# Designing a nanobody against a pentapeptide repeat protein

The target is a pentapeptide repeat-containing protein from Chlorophyta: MKAPAPLSKGTSLLLGLAAAASTLTAPPAFAEARLPPIDRDPNRCERAYTGNTIGQANAVSDKILDLRQCNFTGKNLSGKVLSGALLKEATLPNSILRETVLTKAYAVGADFTGADMTNAVIDRVDFRKANLKDVIFANAVITGGQFEGANLEGALFDGALIGNEDAKRLCANPTLTKEGRADVGCRIK

The starting nanobody, numbered sequentially along its chain, is: QVQLVESGGGSVQAGGSLRLSCAASGSLSDDWIFGWFRQAPGKEREGVAALDTLHGLEYYANSVKGRFTVSLDNAKNTVYLQMNSLKPEDTALYYCAAKPSDFHIKLEAEAYDYWGQGTQVTVSA

Modelled complex:
Amino acid sequence: MKAPAPLSKGTSLLLGLAAAASTLTAPPAFAEARLPPIDRDPNRCERAYTGNTIGQANAVSDKILDLRQCNFTGKNLSGKVLSGALLKEATLPNSILRETVLTKAYAVGADFTGADMTNAVIDRVDFRKANLKDVIFANAVITGGQFEGANLEGALFDGALIGNEDAKRLCANPTLTKEGRADVGCRIK
Amino acid sequence: QVQLVESGGGSVQAGGSLRLSCAASGSLSDDWIFGWFRQAPGKEREGVAALDTLHGLEYYANSVKGRFTVSLDNAKNTVYLQMNSLKPEDTALYYCAAKPSDFHIKLEAEAYDYWGQGTQVTVSA
């Protein structure tokens, strides 16, 4: 009388995989930001070309622009005041943003590939996970910005106003390339 | 100058709900971040929720996500914390805090400039 070989070990692997999947969803110590519902105004993206007055007028009379997921590829927004704008996952490749005011904009995950931000005022902007590849920040004000997870490959900072803490954050980003590192004043290894 | 006064604390049974209020003096400008913190006996103060009033962004600790909701009533200059499905581990002294809007950490107590006196929440099993 011979015991049959146990072929049910595959069932144990399936249970183990389910447990592993559960643990992979648990690790974050704190919650991500929850955004308000996207503004239902069908013209919300077009309002970028008008801009806003936040920072110039009392906040009760104006509201920030909701430009989430809007497409401004190749568009000219030069000189527009977009302070506080919601730009999460907006697409702005090769856009012209010269002298644009983006103070305190929420630009997490936005795509600025090749954008020209010469002389832009972009202090206290949240660029986490943004694509900033080949962006021109010449003479821009970028103090107080957040760049964690941003792609800075080919980004240029000639003449940009950068504080010491800003420089530390930029120089720690592994995607910042040779010319950008020189512009920021990163230590040479 | 900002002054913050909490209210709405109390005792409830597990599974119950409470709404905390934080009345702010002055204008609740678009440039402020309000945070809710709690401190249980023998533990460090921890961030619970935050509201960026400029962007309408809400931040929650993982331990309260889906159960707690932060909100603002501009007309009353009052920030609320709606706490649903309360558990005994939610028992703590709850504080409202405020800071000027910036990109920095929203749930770290060290970043906040103004604090209320606290209101006690007790959740019995």

Every statement about binding comes from a computed assessment of a predicted structure, and nothing is measured.

## Binder positions 107, 54, 55 and 57

Trial 1 changes L to I at position 107 in CDR3, and the predicted binding affinity holds steady. Leucine only grazes target F30, whereas isoleucine rests against target P27 and A29, with no evident benefit. The parent sequence, meaning the best design so far, changes only when a trial improves on it.

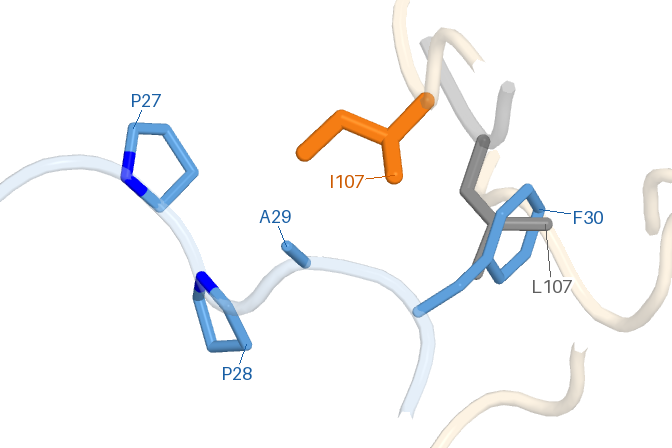
L to I at position 107, with the old side chain gray, the new one orange and target P27 to F30 blue. Here and below, any dashes link polar atoms that lie close in one sampled model; the text counts only contacts that most of the models share.

Trial 2 changes L to F at position 54 in CDR2. Modelled binding strength seems lower than for the parent sequence. Leucine lies against target I64 and K104. The ring may be too bulky here, but the variant has no reliable pose to confirm this.

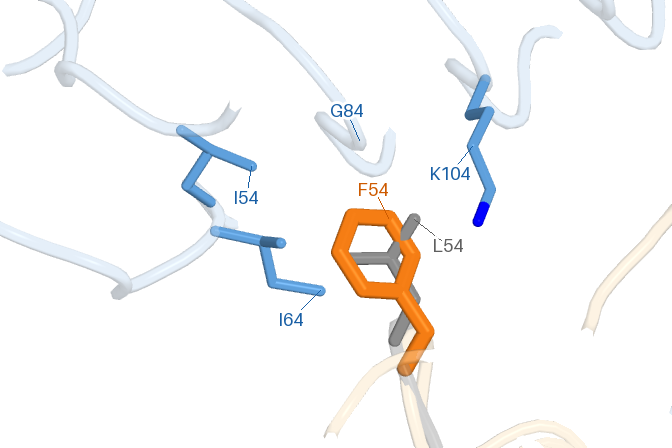
L to F at binder position 54, with target I64, G84 and K104.

In trial 3, introducing H to F at position 55 is expected to lower binding sharply. Histidine hydrogen-bonds to the backbone of target G84 and K104 and touches G84 and L86. The variant cannot be placed with confidence, but phenylalanine's inability to form those bonds is a plausible cause.

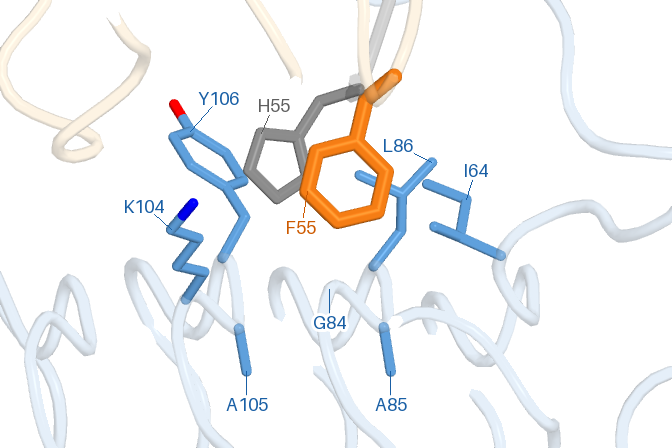
H to F at position 55, overlaid on the earlier pose, with target G84, L86 and K104.

With L to M at position 54 in trial 4, the predicted strength of binding persists. Methionine keeps the contacts with target I64 and K104, while binder L57 gains target A33. A flexible chain apparently fits where a rigid ring does not.

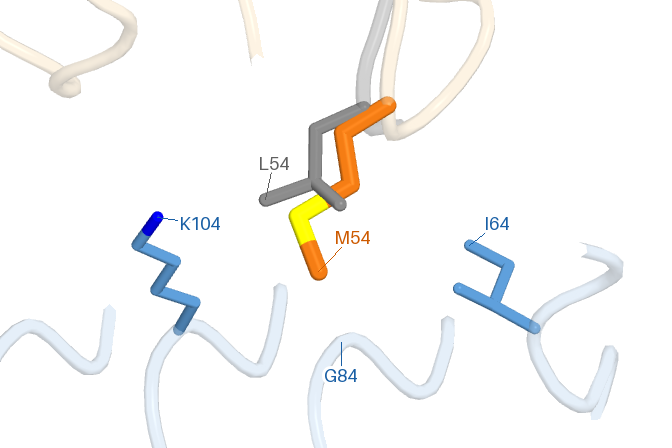
L to M at position 54, with target I64, G84 and K104.

Trial 5 changes L to I at position 57, and the computed affinity improves. Isoleucine retains target L35 and Y106 and adds A33 as the pose shifts. Branching nearer the backbone may suit this hydrophobic patch. This variant becomes the parent sequence.

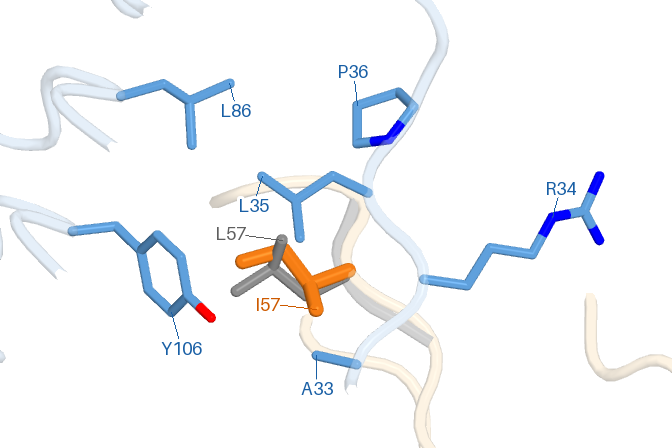
L to I at position 57, with target A33, L35 and Y106.

## CDR3 and its neighboring loops

Trial 6 combines S to N at position 29, D to S at position 30 and S to W at position 101. Predicted binding strength seems level with the parent sequence. The two CDR1 positions make little target contact before or after. Serine 101 only brushes target K104, whereas tryptophan lies against K104 and R124. However, the pose moves and binder H55 loses its bond to target G84, possibly offsetting a gain.

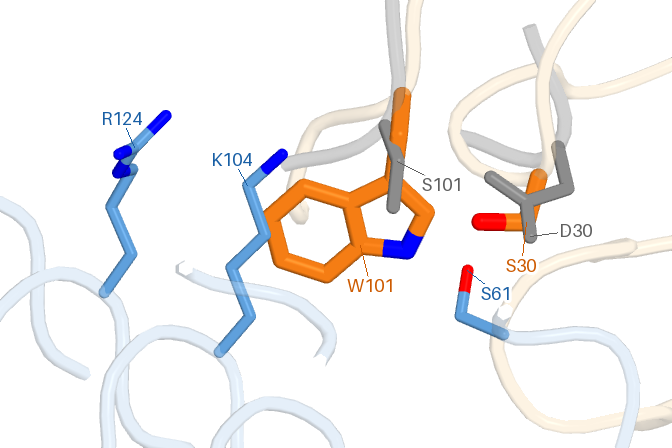
S to W at position 101 and D to S at position 30, with target S61, K104 and R124.

In trial 7, introducing Y to F at position 59, F to E at position 103 and L to W at position 107 is predicted to leave binding intact. Positions 59 and 107 keep target A33 and F30, respectively. Glutamate gives up phenylalanine's contacts with target G144 to Q146 and scarcely reaches R124. In the shifted pose binder H104 meets target Q146, which may compensate.

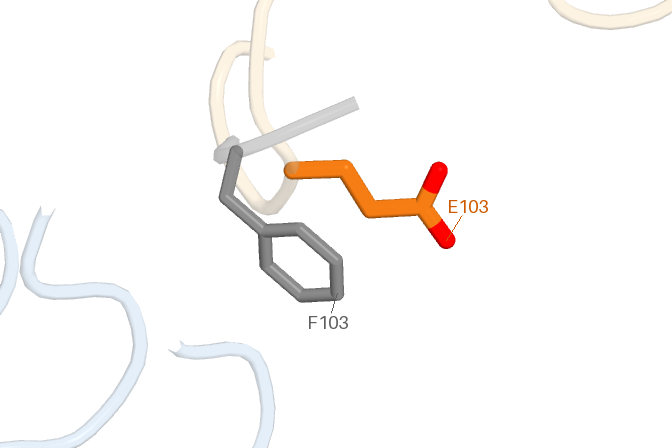
F to E at position 103, with no target residue close enough to draw.

Trial 8 combines D to S at position 30, F to L at position 103 and L to I at position 107. The computed strength of binding grows, and all three substitutions enter the parent sequence. Position 30 still has no stable contact. Position 103 moves its packing from target G144 to Q146 over to K104, R124 and V125, keeping its backbone bond to Q146. Position 107 extends from target F30 to P28 and A29 as well.

The new pose also brings binder A50 and I105 onto target F30, and binder H104 onto target Q146. The loop may be better seated overall, but no single substitution can take the credit.

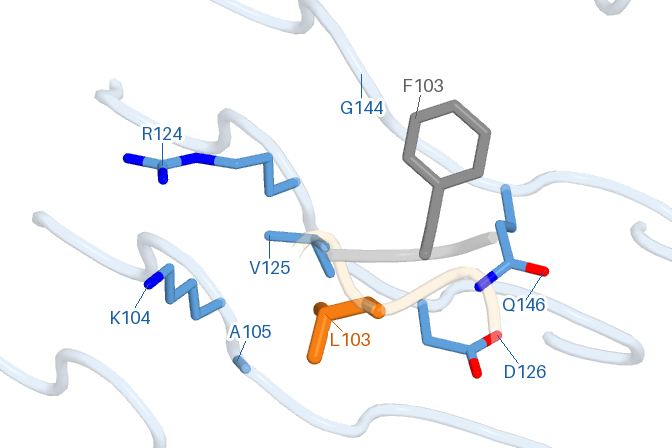
F to L at position 103, with target K104, R124, V125 and Q146.

Trial 9 changes S to W at position 101 alone, and the predicted affinity improves. A glancing contact with target K104 becomes packing against K104 and R124, although binder L103 loses its backbone bond to target Q146. Aromatic rings pair well with long cationic side chains. The contrast with trial 6 suggests that the benefit depends on the surrounding sequence. W101 is carried forward.

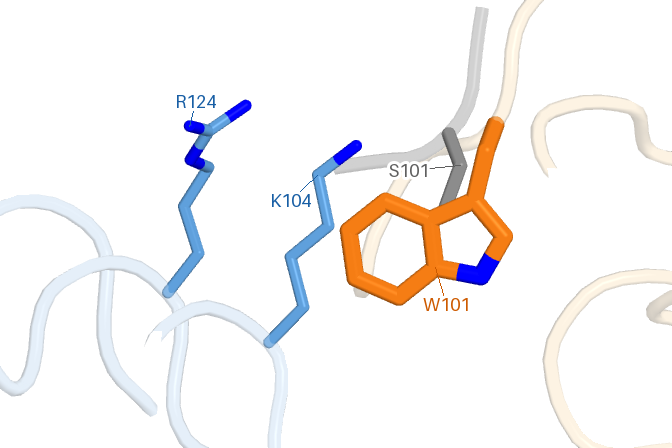
S to W at position 101, with target K104 and R124.

With W to D at position 101 in trial 10, modelled binding strength seems level with the parent sequence. Ring packing gives way to a hydrogen bond from aspartate's backbone to target K104. Binder L103 repacks and regains its bond to target Q146, while binder H104 bonds to the backbone of target G144. Polar interactions, perhaps helped by opposite charges, appear to replace the lost packing. The parent sequence keeps tryptophan.

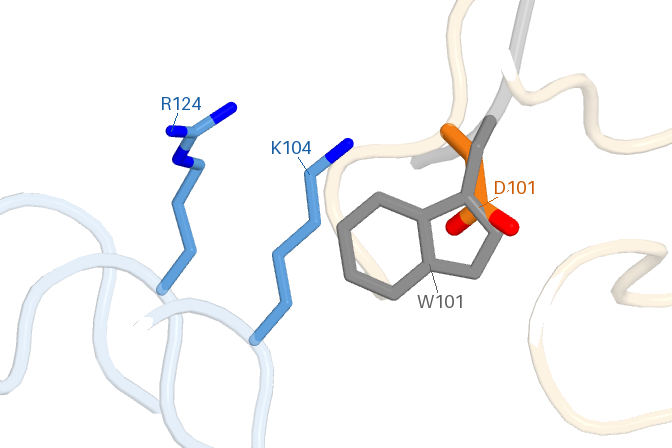
W to D at position 101, with target K104 and R124.

In trial 11, introducing K to G at position 106 is expected to leave binding intact. Both residues merely skim target F30, so the lysine side chain probably contributes little.

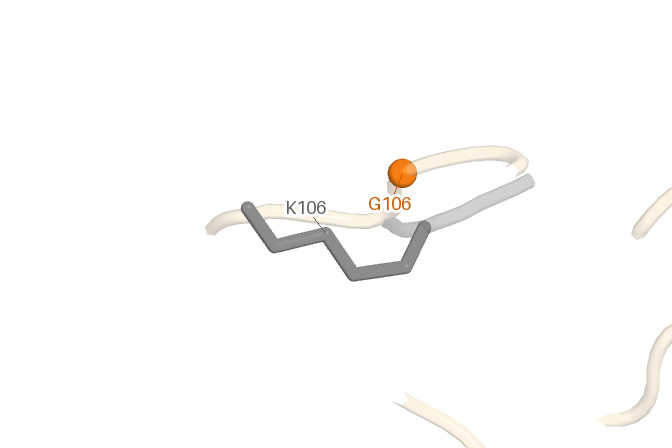
K to G at position 106, with no target residue close enough to draw.

## Across CDR2 and CDR3

Trial 12 combines H to D at position 55, K to Y at position 106 and I to V at position 107. The predicted strength of binding shrinks greatly. No trustworthy pose emerges, so new contacts cannot explain the loss. Aspartate is a suspect, since a negative charge would sit poorly near backbone carbonyls, but its effect is not isolated.

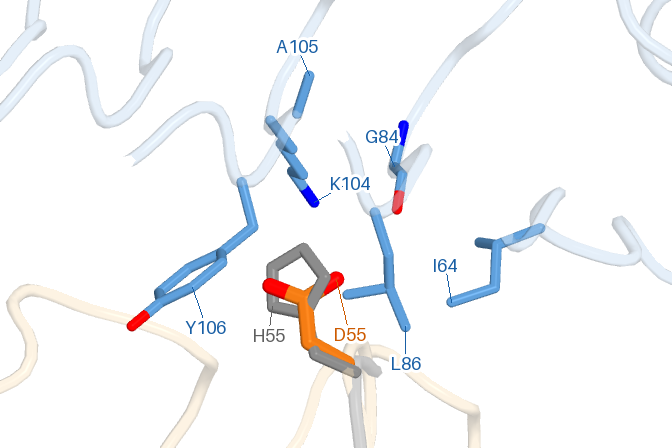
H to D at position 55, overlaid on the earlier pose, with target G84, L86 and K104.

Trial 13 combines I to H at position 57, Y to W at position 59 and H to T at position 104. The computed affinity declines steeply. Position 57 keeps its neighbors but offers them a more polar ring. Position 59 trades target F30 and A33 for A31, and position 104 trades target Q146 for F30. As the pose shifts, binder A50 and I105 leave target F30, and binder Y60 loses its backbone pairing with target A31. Together the substitutions seem to loosen the hold on this strand.

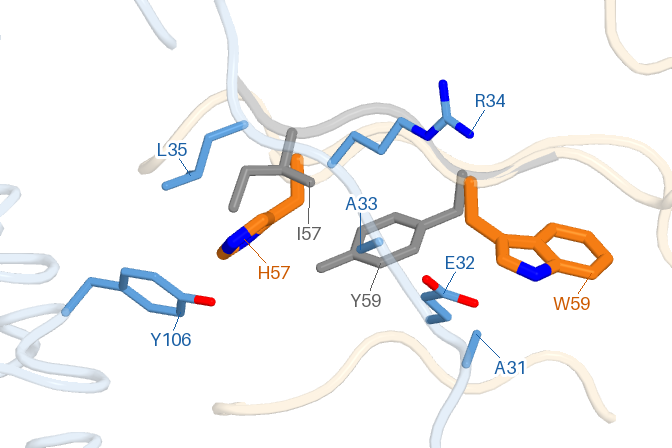
I to H at position 57 and Y to W at position 59, with target A31 to L35 and Y106.

With I to V at position 105 in trial 14, predicted binding strength seems to match the parent sequence. Valine, one carbon smaller, hardly reaches target F30, suggesting that isoleucine's closer contact is dispensable.

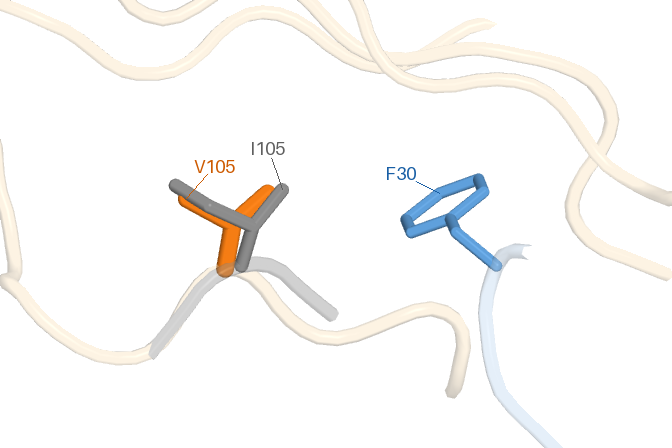
I to V at position 105, with target F30.

In trial 15, introducing A to P at position 109 is predicted to preserve binding. Neither residue contacts the target consistently, and binder L103 gains target R124 without apparent benefit.

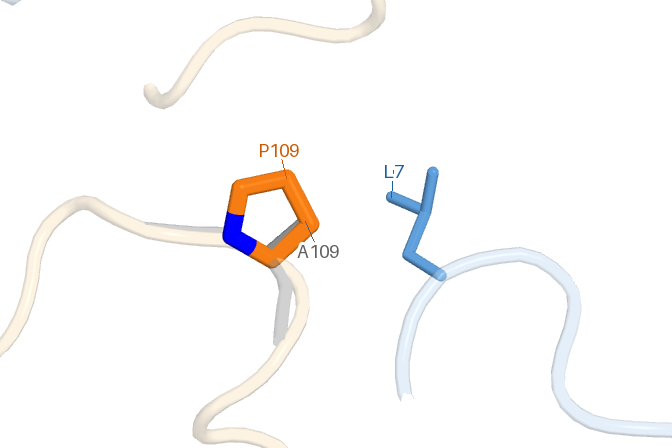
A to P at position 109, with target L7.

Trial 16 combines L to I at position 54, H to Q at position 55 and L to Q at position 103. The modelled strength of binding shrinks drastically. Position 54 still meets target K104. Glutamine 55 keeps both bonds to the target backbone, while exchanging target Y106 for I64. Glutamine 103 replaces packing against target V125, D126, G145 and Q146 with an R124 contact and hydrogen bonds to G144 and Q146. The cause is not isolated, but keeping the bonds at position 55 is evidently not enough.

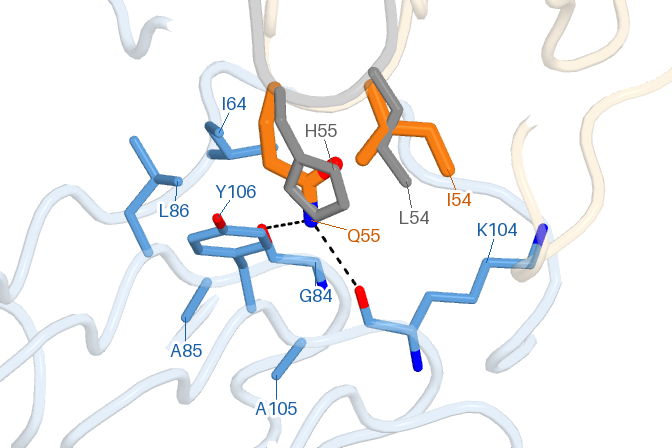
H to Q at position 55 and L to I at position 54, with target I64, G84, L86 and K104.

Trial 17 changes H to V at position 55 alone, and the predicted affinity declines sharply. Valine retains target L86 but loses Y106 and both hydrogen bonds. Histidine probably suits this site by combining a compact ring with hydrogen bonding, which none of the tested replacements does.

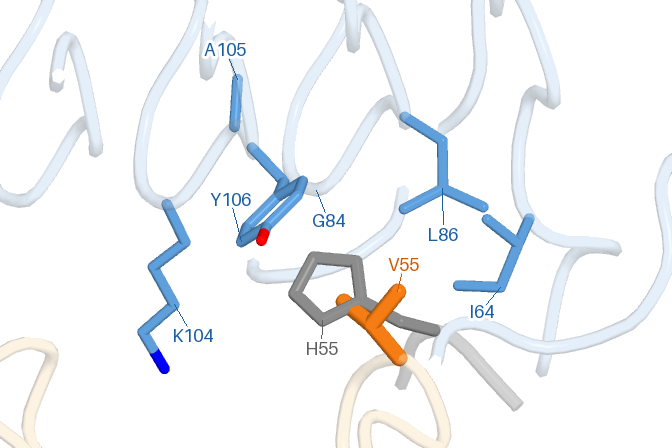
H to V at position 55, with target G84, L86, K104 and Y106.

Trial 18 combines E to Y at position 58, L to V at position 103 and H to F at position 104. Computed binding strength seems level with the parent sequence. Position 58 keeps its packing and backbone pairing with target R34, a bond that needs no particular side chain. Valine loses target V125 but retains D126, G145 and Q146, while phenylalanine keeps target Q146 and adds R169.

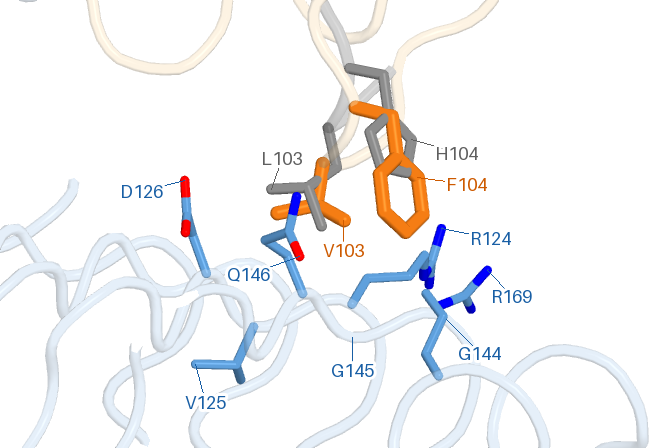
L to V at position 103 and H to F at position 104, with target D126, G145, Q146 and R169.

## The whole interface

The best design comes from trial 9 and is predicted to bind far better than the start. It carries S30, I57, W101, L103 and I107: QVQLVESGGGSVQAGGSLRLSCAASGSLSSDWIFGWFRQAPGKEREGVAALDTLHGIEYYANSVKGRFTVSLDNAKNTVYLQMNSLKPEDTALYYCAAKPWDLHIKIEAEAYDYWGQGTQVTVSA

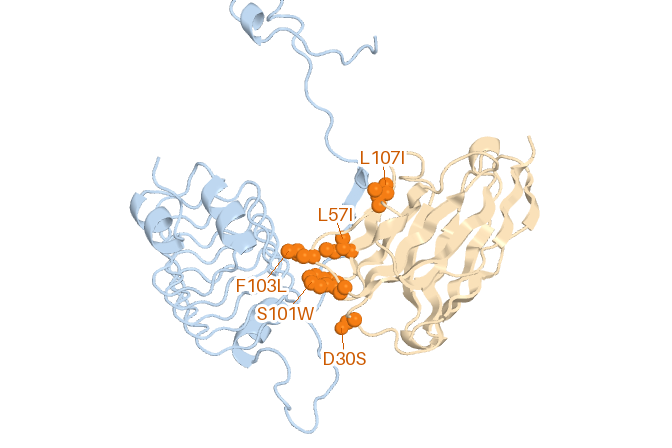
The final complex, with the target pale blue, the binder pale orange and substituted side chains as orange spheres.

The predictions favor histidine at binder position 55, bonded to the backbone of target G84 and K104. They also favor leucine or methionine at 54 and isoleucine at 57, with the backbones of 58 and 60 paired along the target strand from A31 to R34. Binder A50, Y59, I105 and I107 supply hydrophobic surface around target F30.

Target K104 forms a salt bridge with binder D31 and accepts either tryptophan packing or a polar contact from aspartate at position 101. Leucine serves at 103, although valine is tolerated in combination, and positions 106 and 109 appear permissive. The predictions argue against replacing H55, placing phenylalanine at 54, or combining substitutions that disturb the strand pairing and the cluster around target F30.